The site on this ASCH domain-containing protein poses a mixed chemical problem. Its largely helical surface sets aromatic and aliphatic side chains beside acidic and basic ones, so a binder must cover oily patches while accommodating charges that are costly to pull out of water. The binder here is a 124-residue nanobody (VHH).

Target sequence: MKIGLYLDQVAMHILNRGIFVSCEPVDRIESAQPGLVDERLSEVGMVYLVCDTEKEIQGKAKLTDAFITTYGDPDPIMLEHMGFKDKPERFKTEYAGLFKHQFPEDPLMDETELFVCIYEPVKDS

Starting nanobody sequence: QVQLVESGGGLVQAGGSLRLSCAASERTFNPAAMGWFRQAPGKEREFVAAISWFSDITDYADSVKGRFTISRDNNKNTISLQMNSLKPEDTAVYYCAAKVFLTGGLEEGDFDHWGQGTQVTVSS

Predicted structure:
């Protein structure tokens, strides 16, 4: 079991919503932390402790899937978990707007690789 | 902690119009979408309208489509809901809400921040 999700907007979403899907450009992740994509891919199935800023445990979340897709042909599993089932063009339009805001100098291309992680809360049983 | 503050509610005759506004407390607040829910007495809170913050895509509940228009002002971190052709069944407390993360879902649970609500009453 790994400590890795602190109480922030992501952690609150997981604990309240029940699923979180991250979808970030591979190049941006690797630029910030080389090797993180491979590390996260090896951690599929791992359970993380979700902690507040004082390191008090607030819950648990499991990395249930991780994979690489492309902006131009987004993976249907990602789309379904994000709420875009059968709506790839809706996802692409909304993602492009977000991308332009976050990375206004960078091009977004159909071949741009996106790293996808799917997290789910773990119920105590 | 971001706060959402609604304004513009009130009493109006059936067939009339109102314009609601919602402002976010932080200039750096950049949600994936903002929108409106409403709750009538004795009923569950229901989706009304939303606008994607970065792409201007709008979504409306079927019951309000064609009568309500959501819009945003990027410079002021605000959204508005223009409500025309109001009906008594539109009577409710209207809540501003924001989704932090990109999702296609518009369920109550997809929204992470909520306002205190503003009352809209439509008399017959």
């Amino acid at each position: 079991m790994k400590i890795g999700l602190y109480l922030d907007q992501v952690a609150m979403h997981i604990l309240n919503r029940g699923i979180f899907v991250s979808c970030e450009p591979v190049d941006r992740i690797e630029s910030a932390q080389p090797g993180l994509v491979d590390e996260r891919l090896s951690e599929v199935g791992m359970v993380y402790l979700v902690c507040d800023t004082e390191k008090e445990i607030q819950g648990k979340a499991k990395l249930t899937d991780a994979f690489i897709t492309t902006y131009g042909d987004p993976d249907p599993i990602m789309l379904e978990h994000m709420g875009f089932k059968d709506k790839p063009e809706r996802f692409k339009t909304e993602y492009a707007g977000l991308f332009k805001h976050q990375f206004p100098e960078d091009p977004l291309m159909d071949e741009t690789e996106l790293f996808v992680c799917i997290y789910e809360p773990v119920k105590d049983s | 902690q971001v706060q959402l503050v609604e304004s513009g509610g009130g009493l109006v005759q059936a067939g009339g119009s109102l314009r609601l506004s919602c402002a976010a407390s932080e200039r750096t607040f950049n949600p994936a979408a903002m929108g409106w829910f409403r709750q009538a007495p004795g009923k569950e809170r229901e989706f009304v309208a939303a606008i994607s913050w970065f792409s201007d895509i709008t979504d409306y509940a079927d019951s309000v489509k064609g009568r309500f228009t959501i819009s945003r002002d990027n410079n002021k971190n605000t959204i508005s809901l223009q409500m025309n052709s109001l009906k008594p069944e539109d009577t409710a407390v209207y809540y501003c809400a924001a989704k932090v993360f990109l999702t296609g879902g518009l369920e109550e649970g997809d929204f992470d921040h909520w306002g205190q609500g503003t009352q809209v009453t439509v008399s017959s």

Numbering is sequential along each chain and follows no antibody scheme. All structures and binding effects described here are computed estimates that only experiments could confirm.

At the outset, the nanobody's CDR2 loop lies along the target helix spanning R90 to H101. CDR3 reaches that helix, another spanning Q9 to R17, and the region around target M82 and F84. A script chooses the substitutions and builds each mutant on the incumbent, the best design so far.

## Mutant 1: F29D/A33R

F29D/A33R improves predicted affinity for the target. Neither CDR1 position holds a steady target contact beforehand, and D29 makes none afterward. The long side chain of R33 forms a salt bridge with target E94, although it also nears the like charge of target R90, and binder L102 loses touch with target F91. The bridge may outweigh those costs, but its effect cannot be separated from that of F29D. Both substitutions are carried forward.

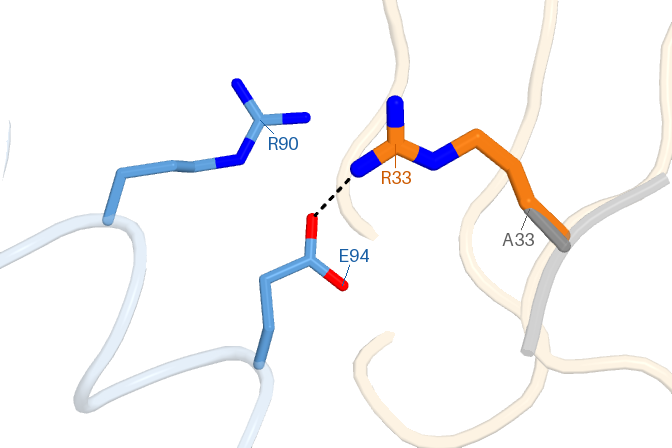
Binder A33R beside target R90 and E94, with the old side chain in gray, the new one in orange and target residues in blue. In every panel, a dashed line is a polar contact in that particular model; the text counts only contacts that most of the models share.

## Mutant 2: S55V/G109E

The S55V/G109E mutant is likely to bind the target less avidly than the incumbent. In CDR2, S55 rests against target T93, whereas valine only grazes T93, E94 and G97. In CDR3, position 109 goes from a marginal contact with target R17 to a backbone hydrogen bond, and binder L102 regains target F91. These mixed changes do not clearly explain the decline. The incumbent stays.

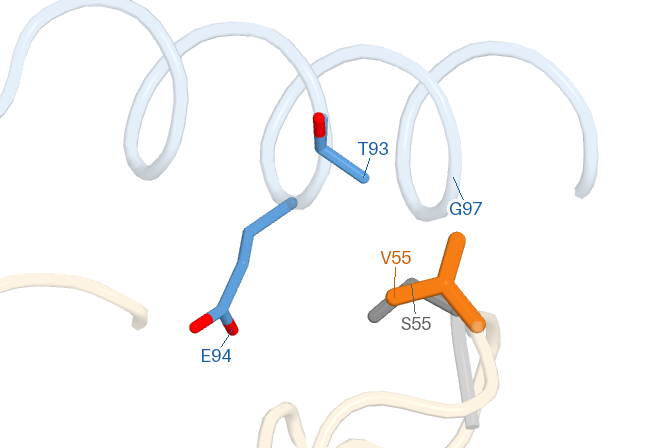
Binder S55V beside target T93, E94 and G97.

## Mutant 3: F54L/G109L

F54L/G109L, when placed in the incumbent, shifts modelled binding very unfavorably. The mutant cannot be placed reliably on the target, so only the old contacts offer clues. The ring of CDR2 residue F54 lies against target G97, L98 and H101, while binder G109 just brushes target R17. A glycine leaves an open patch on a helix, which a flat ring may cover better than leucine, though added bulk at 109 could also contribute. Neither substitution is kept.

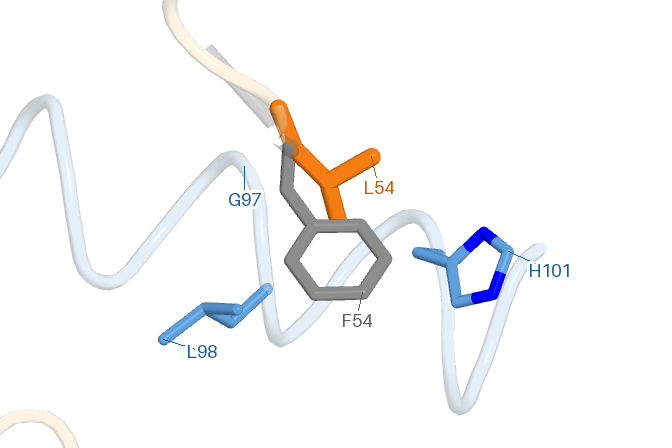
Binder F54L with target G97, L98 and H101.

## Mutant 4: F101R/G104I/D112A

In the F101R/G104I/D112A mutant, predicted recognition of the target is far poorer, and no dependable bound structure emerges. In the incumbent's CDR3, F101 nestles among target Q9, V10, H13 and F20, G104 forms a backbone-to-backbone hydrogen bond with target M82, and D112 pairs with target R17. The mutant puts a charge into a partly hydrophobic site, restricts a flexible backbone and removes a salt-bridging carboxylate. Any of these could be responsible, and all are discarded.

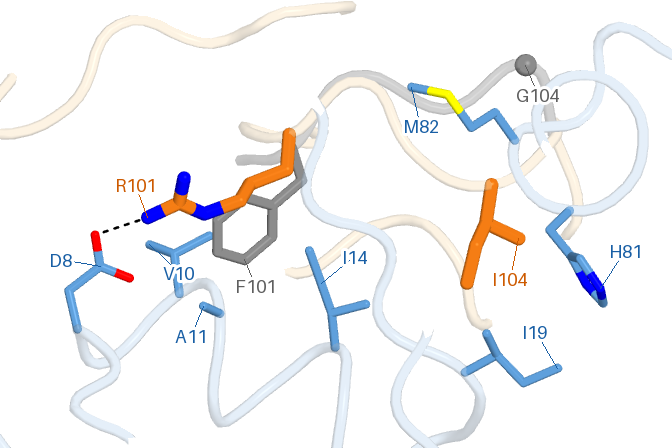
Binder F101R and G104I with target residues including V10, I14, I19 and M82.

## Mutant 5: V100I/L106D

V100I/L106D raises computed affinity for the target. In CDR3, isoleucine keeps valine's contact with target Q9 while offering an extra carbon. Position 106 has no lasting target contact as either leucine or aspartate.

Elsewhere, binder T103 settles against target R17, binder D112 trades its salt bridge with R17 for a hydrogen bond to target H13, and binder R33 loses its bridge to target E94. A better-seated loop may explain the gain, which comes despite the lost charge pairs. This mutant becomes the incumbent.

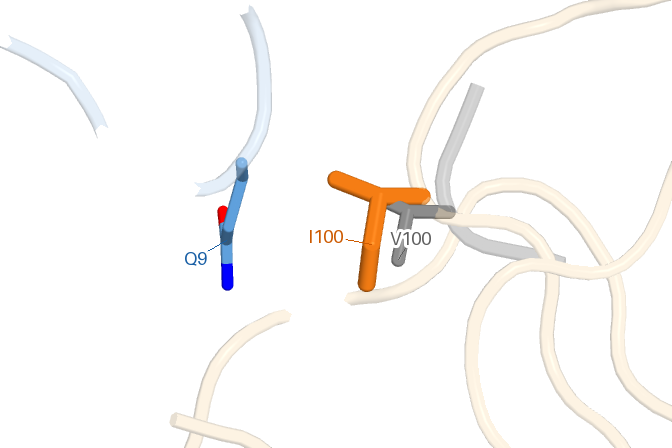
Binder V100I next to target Q9.

## Mutant 6: N30L/G104I/D112F

The N30L/G104I/D112F mutant is expected to bind far less avidly than the incumbent. CDR1 position 30 skims target H101 before and after. Binder I104 keeps the backbone bond to target M82 and adds contact with G83, F84 and R90. Binder F112 leans on target H13 in place of hydrogen bonding to it, and binder T103 leaves target R17.

Added contact need not mean a better fit. Losing glycine's backbone freedom or aspartate's polar bond may cost more than the new packing repays. The incumbent is unchanged.

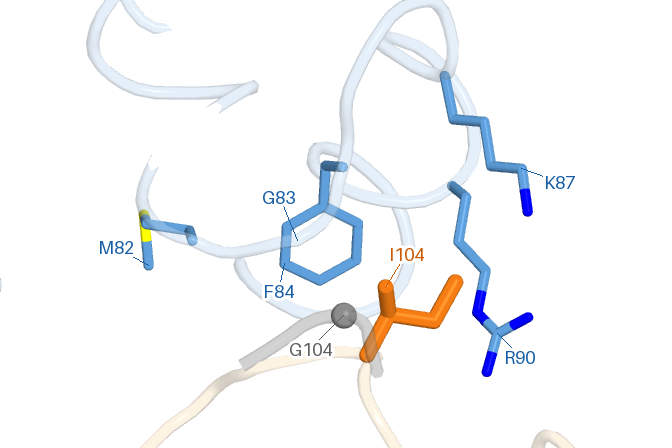
Binder G104I among target M82, G83, F84, K87 and R90.

## Mutant 7: I57Y/L102P/G104A

Placing I57Y/L102P/G104A in the incumbent shifts predicted binding sharply for the worse. In CDR2, I57 spans target R90, T93 and E94, but tyrosine retains only R90. In CDR3, L102 reaches target M82, F84, E94 and Y95, whereas proline meets just E94 and L98. The backbone bond from binder position 104 moves from target M82 to G83.

Binder F101 also loses target H13 and F20, and binder T103 loses target R17. CDR3 appears to slip, plausibly because proline is short and rigid, and new contacts from binder S55 and D112 do not rescue it. The mutant is dropped.

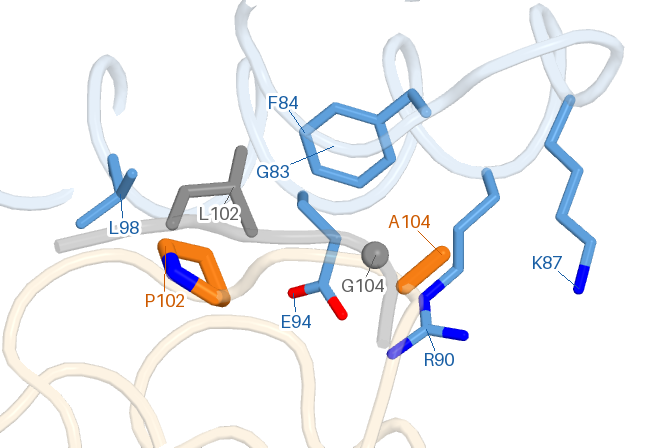
Binder L102P and G104A near target G83, F84, E94 and L98, with the old binder laid onto the new pose.

## Mutant 8: S52D/D112R

With S52D/D112R, modelled recognition of the target is much poorer, and the binding geometry is uncertain. In the incumbent, CDR2 residue S52 hydrogen bonds to target E94, and CDR3 residue D112 to target H13. Aspartate at 52 would face another acid, while arginine at 112 would sit near target R17. Repulsion at either place is a reasonable inference. Neither substitution goes forward.

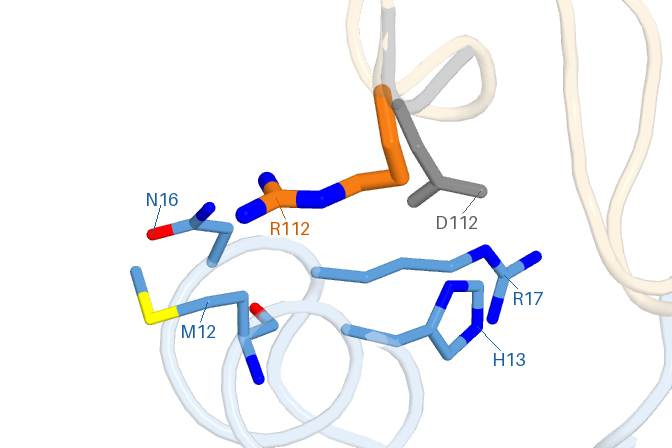
Binder D112R near target M12, H13, N16 and R17, with the mutant laid onto the earlier design's pose.

## Mutant 9: S52K/I100R

S52K/I100R greatly weakens predicted affinity, leaving no trustworthy model of the complex. Lysine might seem a natural partner for target E94, but it is much longer than the binder serine that bonds there. Mutants carrying either charge at 52 have now fared badly, which suggests that small size matters. Neither isolates that position, however, and here I100R also puts a charge where binder isoleucine lies against target Q9. The incumbent stands.

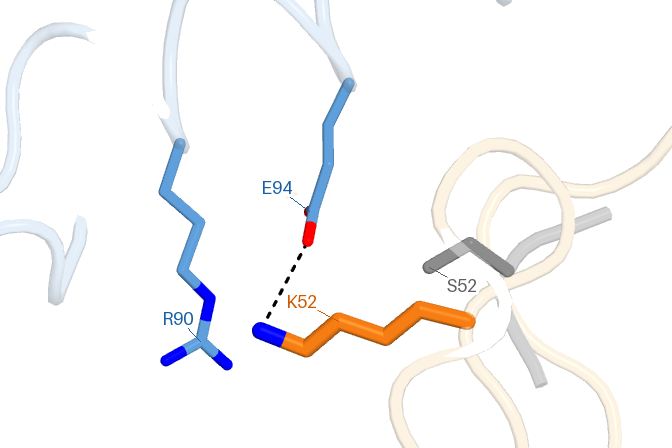
Binder S52K with target R90 and E94.

## Mutant 10: R27G/P31G/S55V

The R27G/P31G/S55V mutant is predicted to bind more avidly than the incumbent. In CDR1, position 27 has no settled target contact in either form, while G31 gains a faint one with target L98. In CDR2, S55 hydrogen bonds to target E94 in the current incumbent, and valine replaces that bond with packing against T93 and E94.

S55V also appears in the unsuccessful mutant 2, so its companions or its surroundings evidently matter. The glycines may let CDR1 relax, although the contacts do not establish this. All three substitutions join the incumbent.

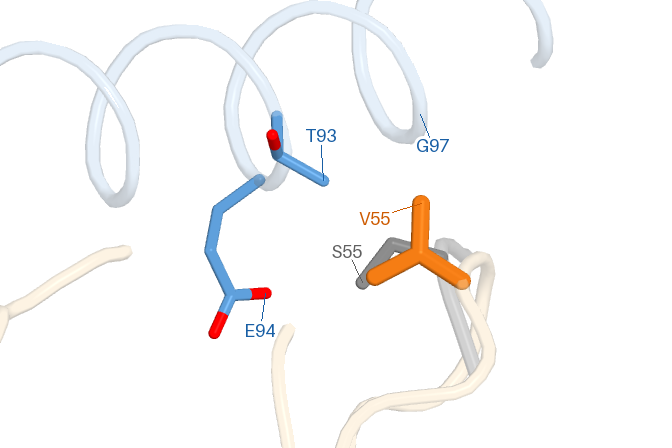
Binder S55V alongside target T93, E94 and G97.

## Mutant 11: A32S/G109E

A32S/G109E, when placed in the incumbent, leaves computed binding about where it is. CDR1 position 32 touches target L98 as either alanine or serine. Binder E109 lies against target R17, where glycine only skims N16 and R17. Binder N30 gains a hydrogen bond to target Q102, and binder R33 regains its bridge to target E94. Such polar contacts may do little more than repay the cost of shedding water. The incumbent is retained.

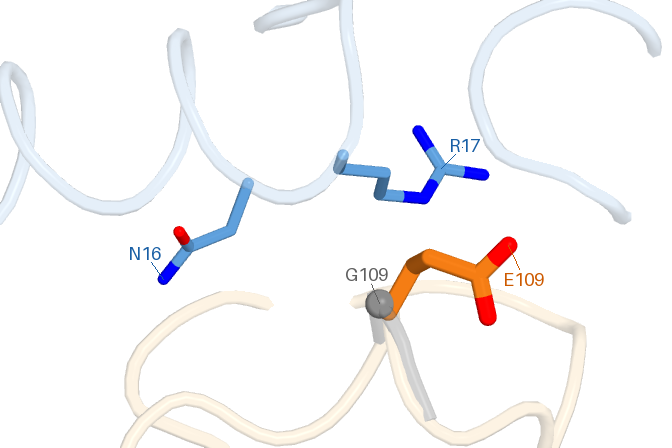
Binder G109E beside target N16 and R17.

## Mutant 12: F54T/L102Y

In the F54T/L102Y mutant, recognition of the target is predicted to be far poorer. Binder T54 keeps the ring's neighbors, target G97, L98 and H101, and adds a hydrogen bond to the L98 backbone. Binder L102 sits among target M82, F84, F91, E94, Y95 and L98, but tyrosine keeps only F84 and L98.

This mostly hydrophobic pocket probably suits leucine better than a larger, hydroxyl-tipped ring, though losing aromatic surface at 54 may hurt too. Salt bridges gained by binder R33 and D112 do not compensate, and the mutant is set aside.

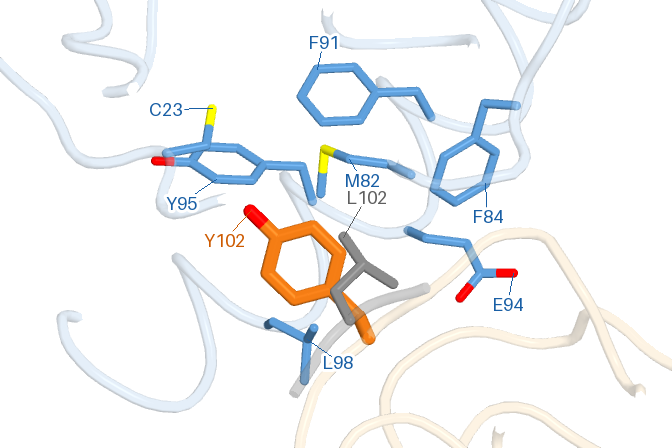
Binder L102Y with target M82, F84, F91, E94, Y95 and L98.

## Mutant 13: T103Y/G109Q

T103Y/G109Q weakens modelled affinity for the target. In CDR3, T103 rests on target R17. Tyrosine instead contacts target H13 and M82, hydrogen bonding to H13 and to the backbones of I19 and V21. Binder Q109 remains marginal at target R17, binder R33 regains target E94, and binder D112 loses its packing against target H13. The ring may crowd that histidine, but the contacts give no clear reason for the decline. Neither substitution is adopted.

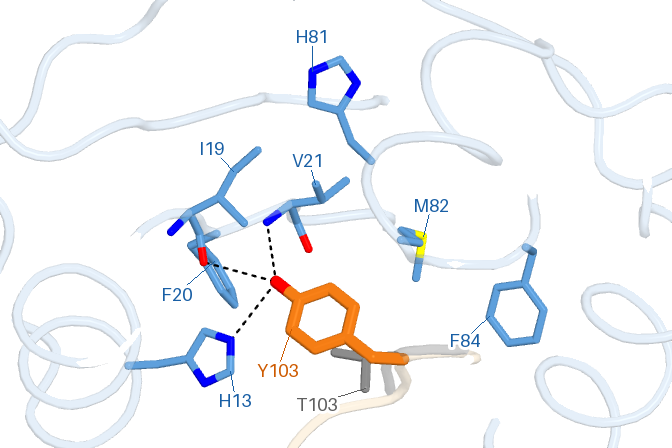
Binder T103Y among target H13, I19, F20, V21 and M82.

## Mutant 14: F54G/F101Y

The F54G/F101Y mutant is expected to bind less avidly than the incumbent. Binder Y101 preserves phenylalanine's contacts with target Q9, V10, H13 and F20. Binder G54, however, gives up target L98 and H101 and scarcely reaches G97. Packing by binder A32, I100 and D112 is lost as well. The missing CDR2 ring is the likelier cause, although a penalty from the new hydroxyl cannot be excluded. The incumbent stays.

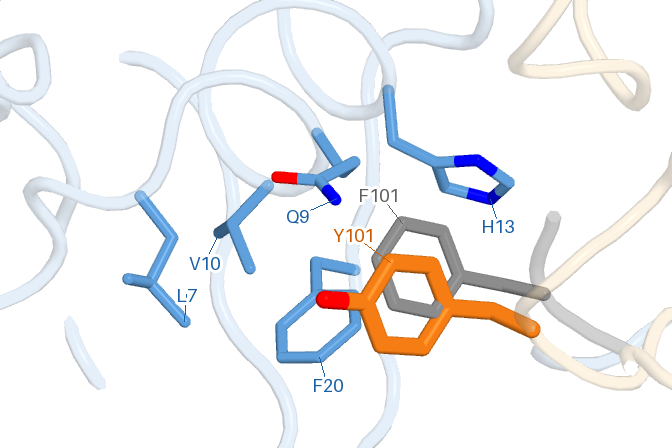
Binder F101Y with target L7, Q9, V10, H13 and F20.

## Mutant 15: G31S/I100Y/G104S

Introducing G31S/I100Y/G104S into the incumbent shifts predicted binding very unfavorably. Binder S31 loses the faint touch on target L98, and binder Y100 no longer holds target Q9. Binder S104 retains the backbone bond to target M82, adds a hydrogen bond to the G83 backbone and meets F84.

Binder R33 and G109 gain polar contacts, but binder T103 and D112 let go of target R17 and H13, respectively. Bulk at 100 or a side chain at 104 may be displacing CDR3. None of these substitutions is kept.

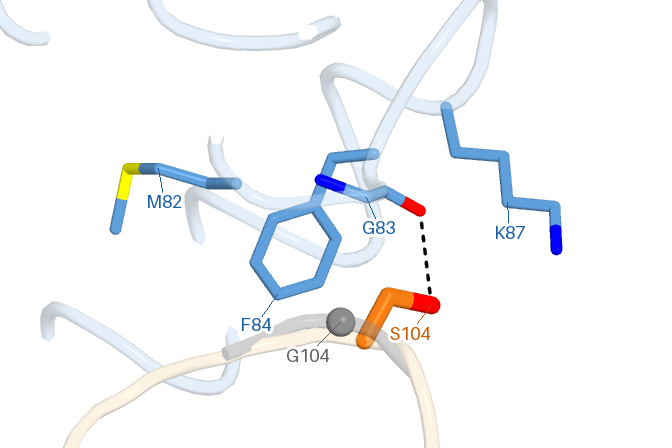
Binder G104S near target M82, G83, F84 and K87.

## The resulting design

The best design overall is mutant 10, which carries R27G/F29D/P31G/A33R/S55V/V100I/L106D. It is predicted to bind far better than the starting nanobody, and its interface is modelled with confidence.

Final nanobody sequence: QVQLVESGGGLVQAGGSLRLSCAASEGTDNGARMGWFRQAPGKEREFVAAISWFVDITDYADSVKGRFTISRDNNKNTISLQMNSLKPEDTAVYYCAAKIFLTGGDEEGDFDHWGQGTQVTVSS

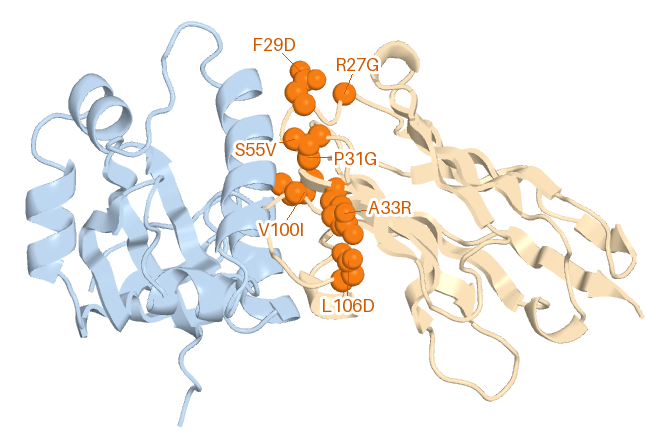
The whole final complex, with the target in pale blue, the binder in pale orange and side chains that differ from the start as orange spheres.

## What this target wants from a binder

The predictions favor well-fitted hydrophobic anchors: an aromatic ring at binder 54 over target G97, L98 and H101, another at binder 101 against target Q9, V10, H13 and F20, and leucine at binder 102 in the pocket around target M82, F84, F91 and Y95. Branched aliphatic residues support them, with binder V55 and I57 along target T93 and E94, and binder I100 on target Q9.

Around these anchors, the models favor a small hydrogen-bonding side chain at binder 52 for target E94, and acids at binder 59, 110 and 112 for target R90, R17 and H13, respectively. Glycine is preferred at binder 104, whose backbone bonds to target M82.

The predicted gains come with CDR1 changes, L106D and modest substitutions beside the anchors, always in groups, so no single substitution earns the credit. With the same caution, the predictions argue against shrinking binder 54, putting charge at 52, 100 or 101, placing proline or tyrosine at 102, adding a large ring at 100 or 103, giving 104 a side chain, or removing the acid at 112, even when the replacement makes new contacts.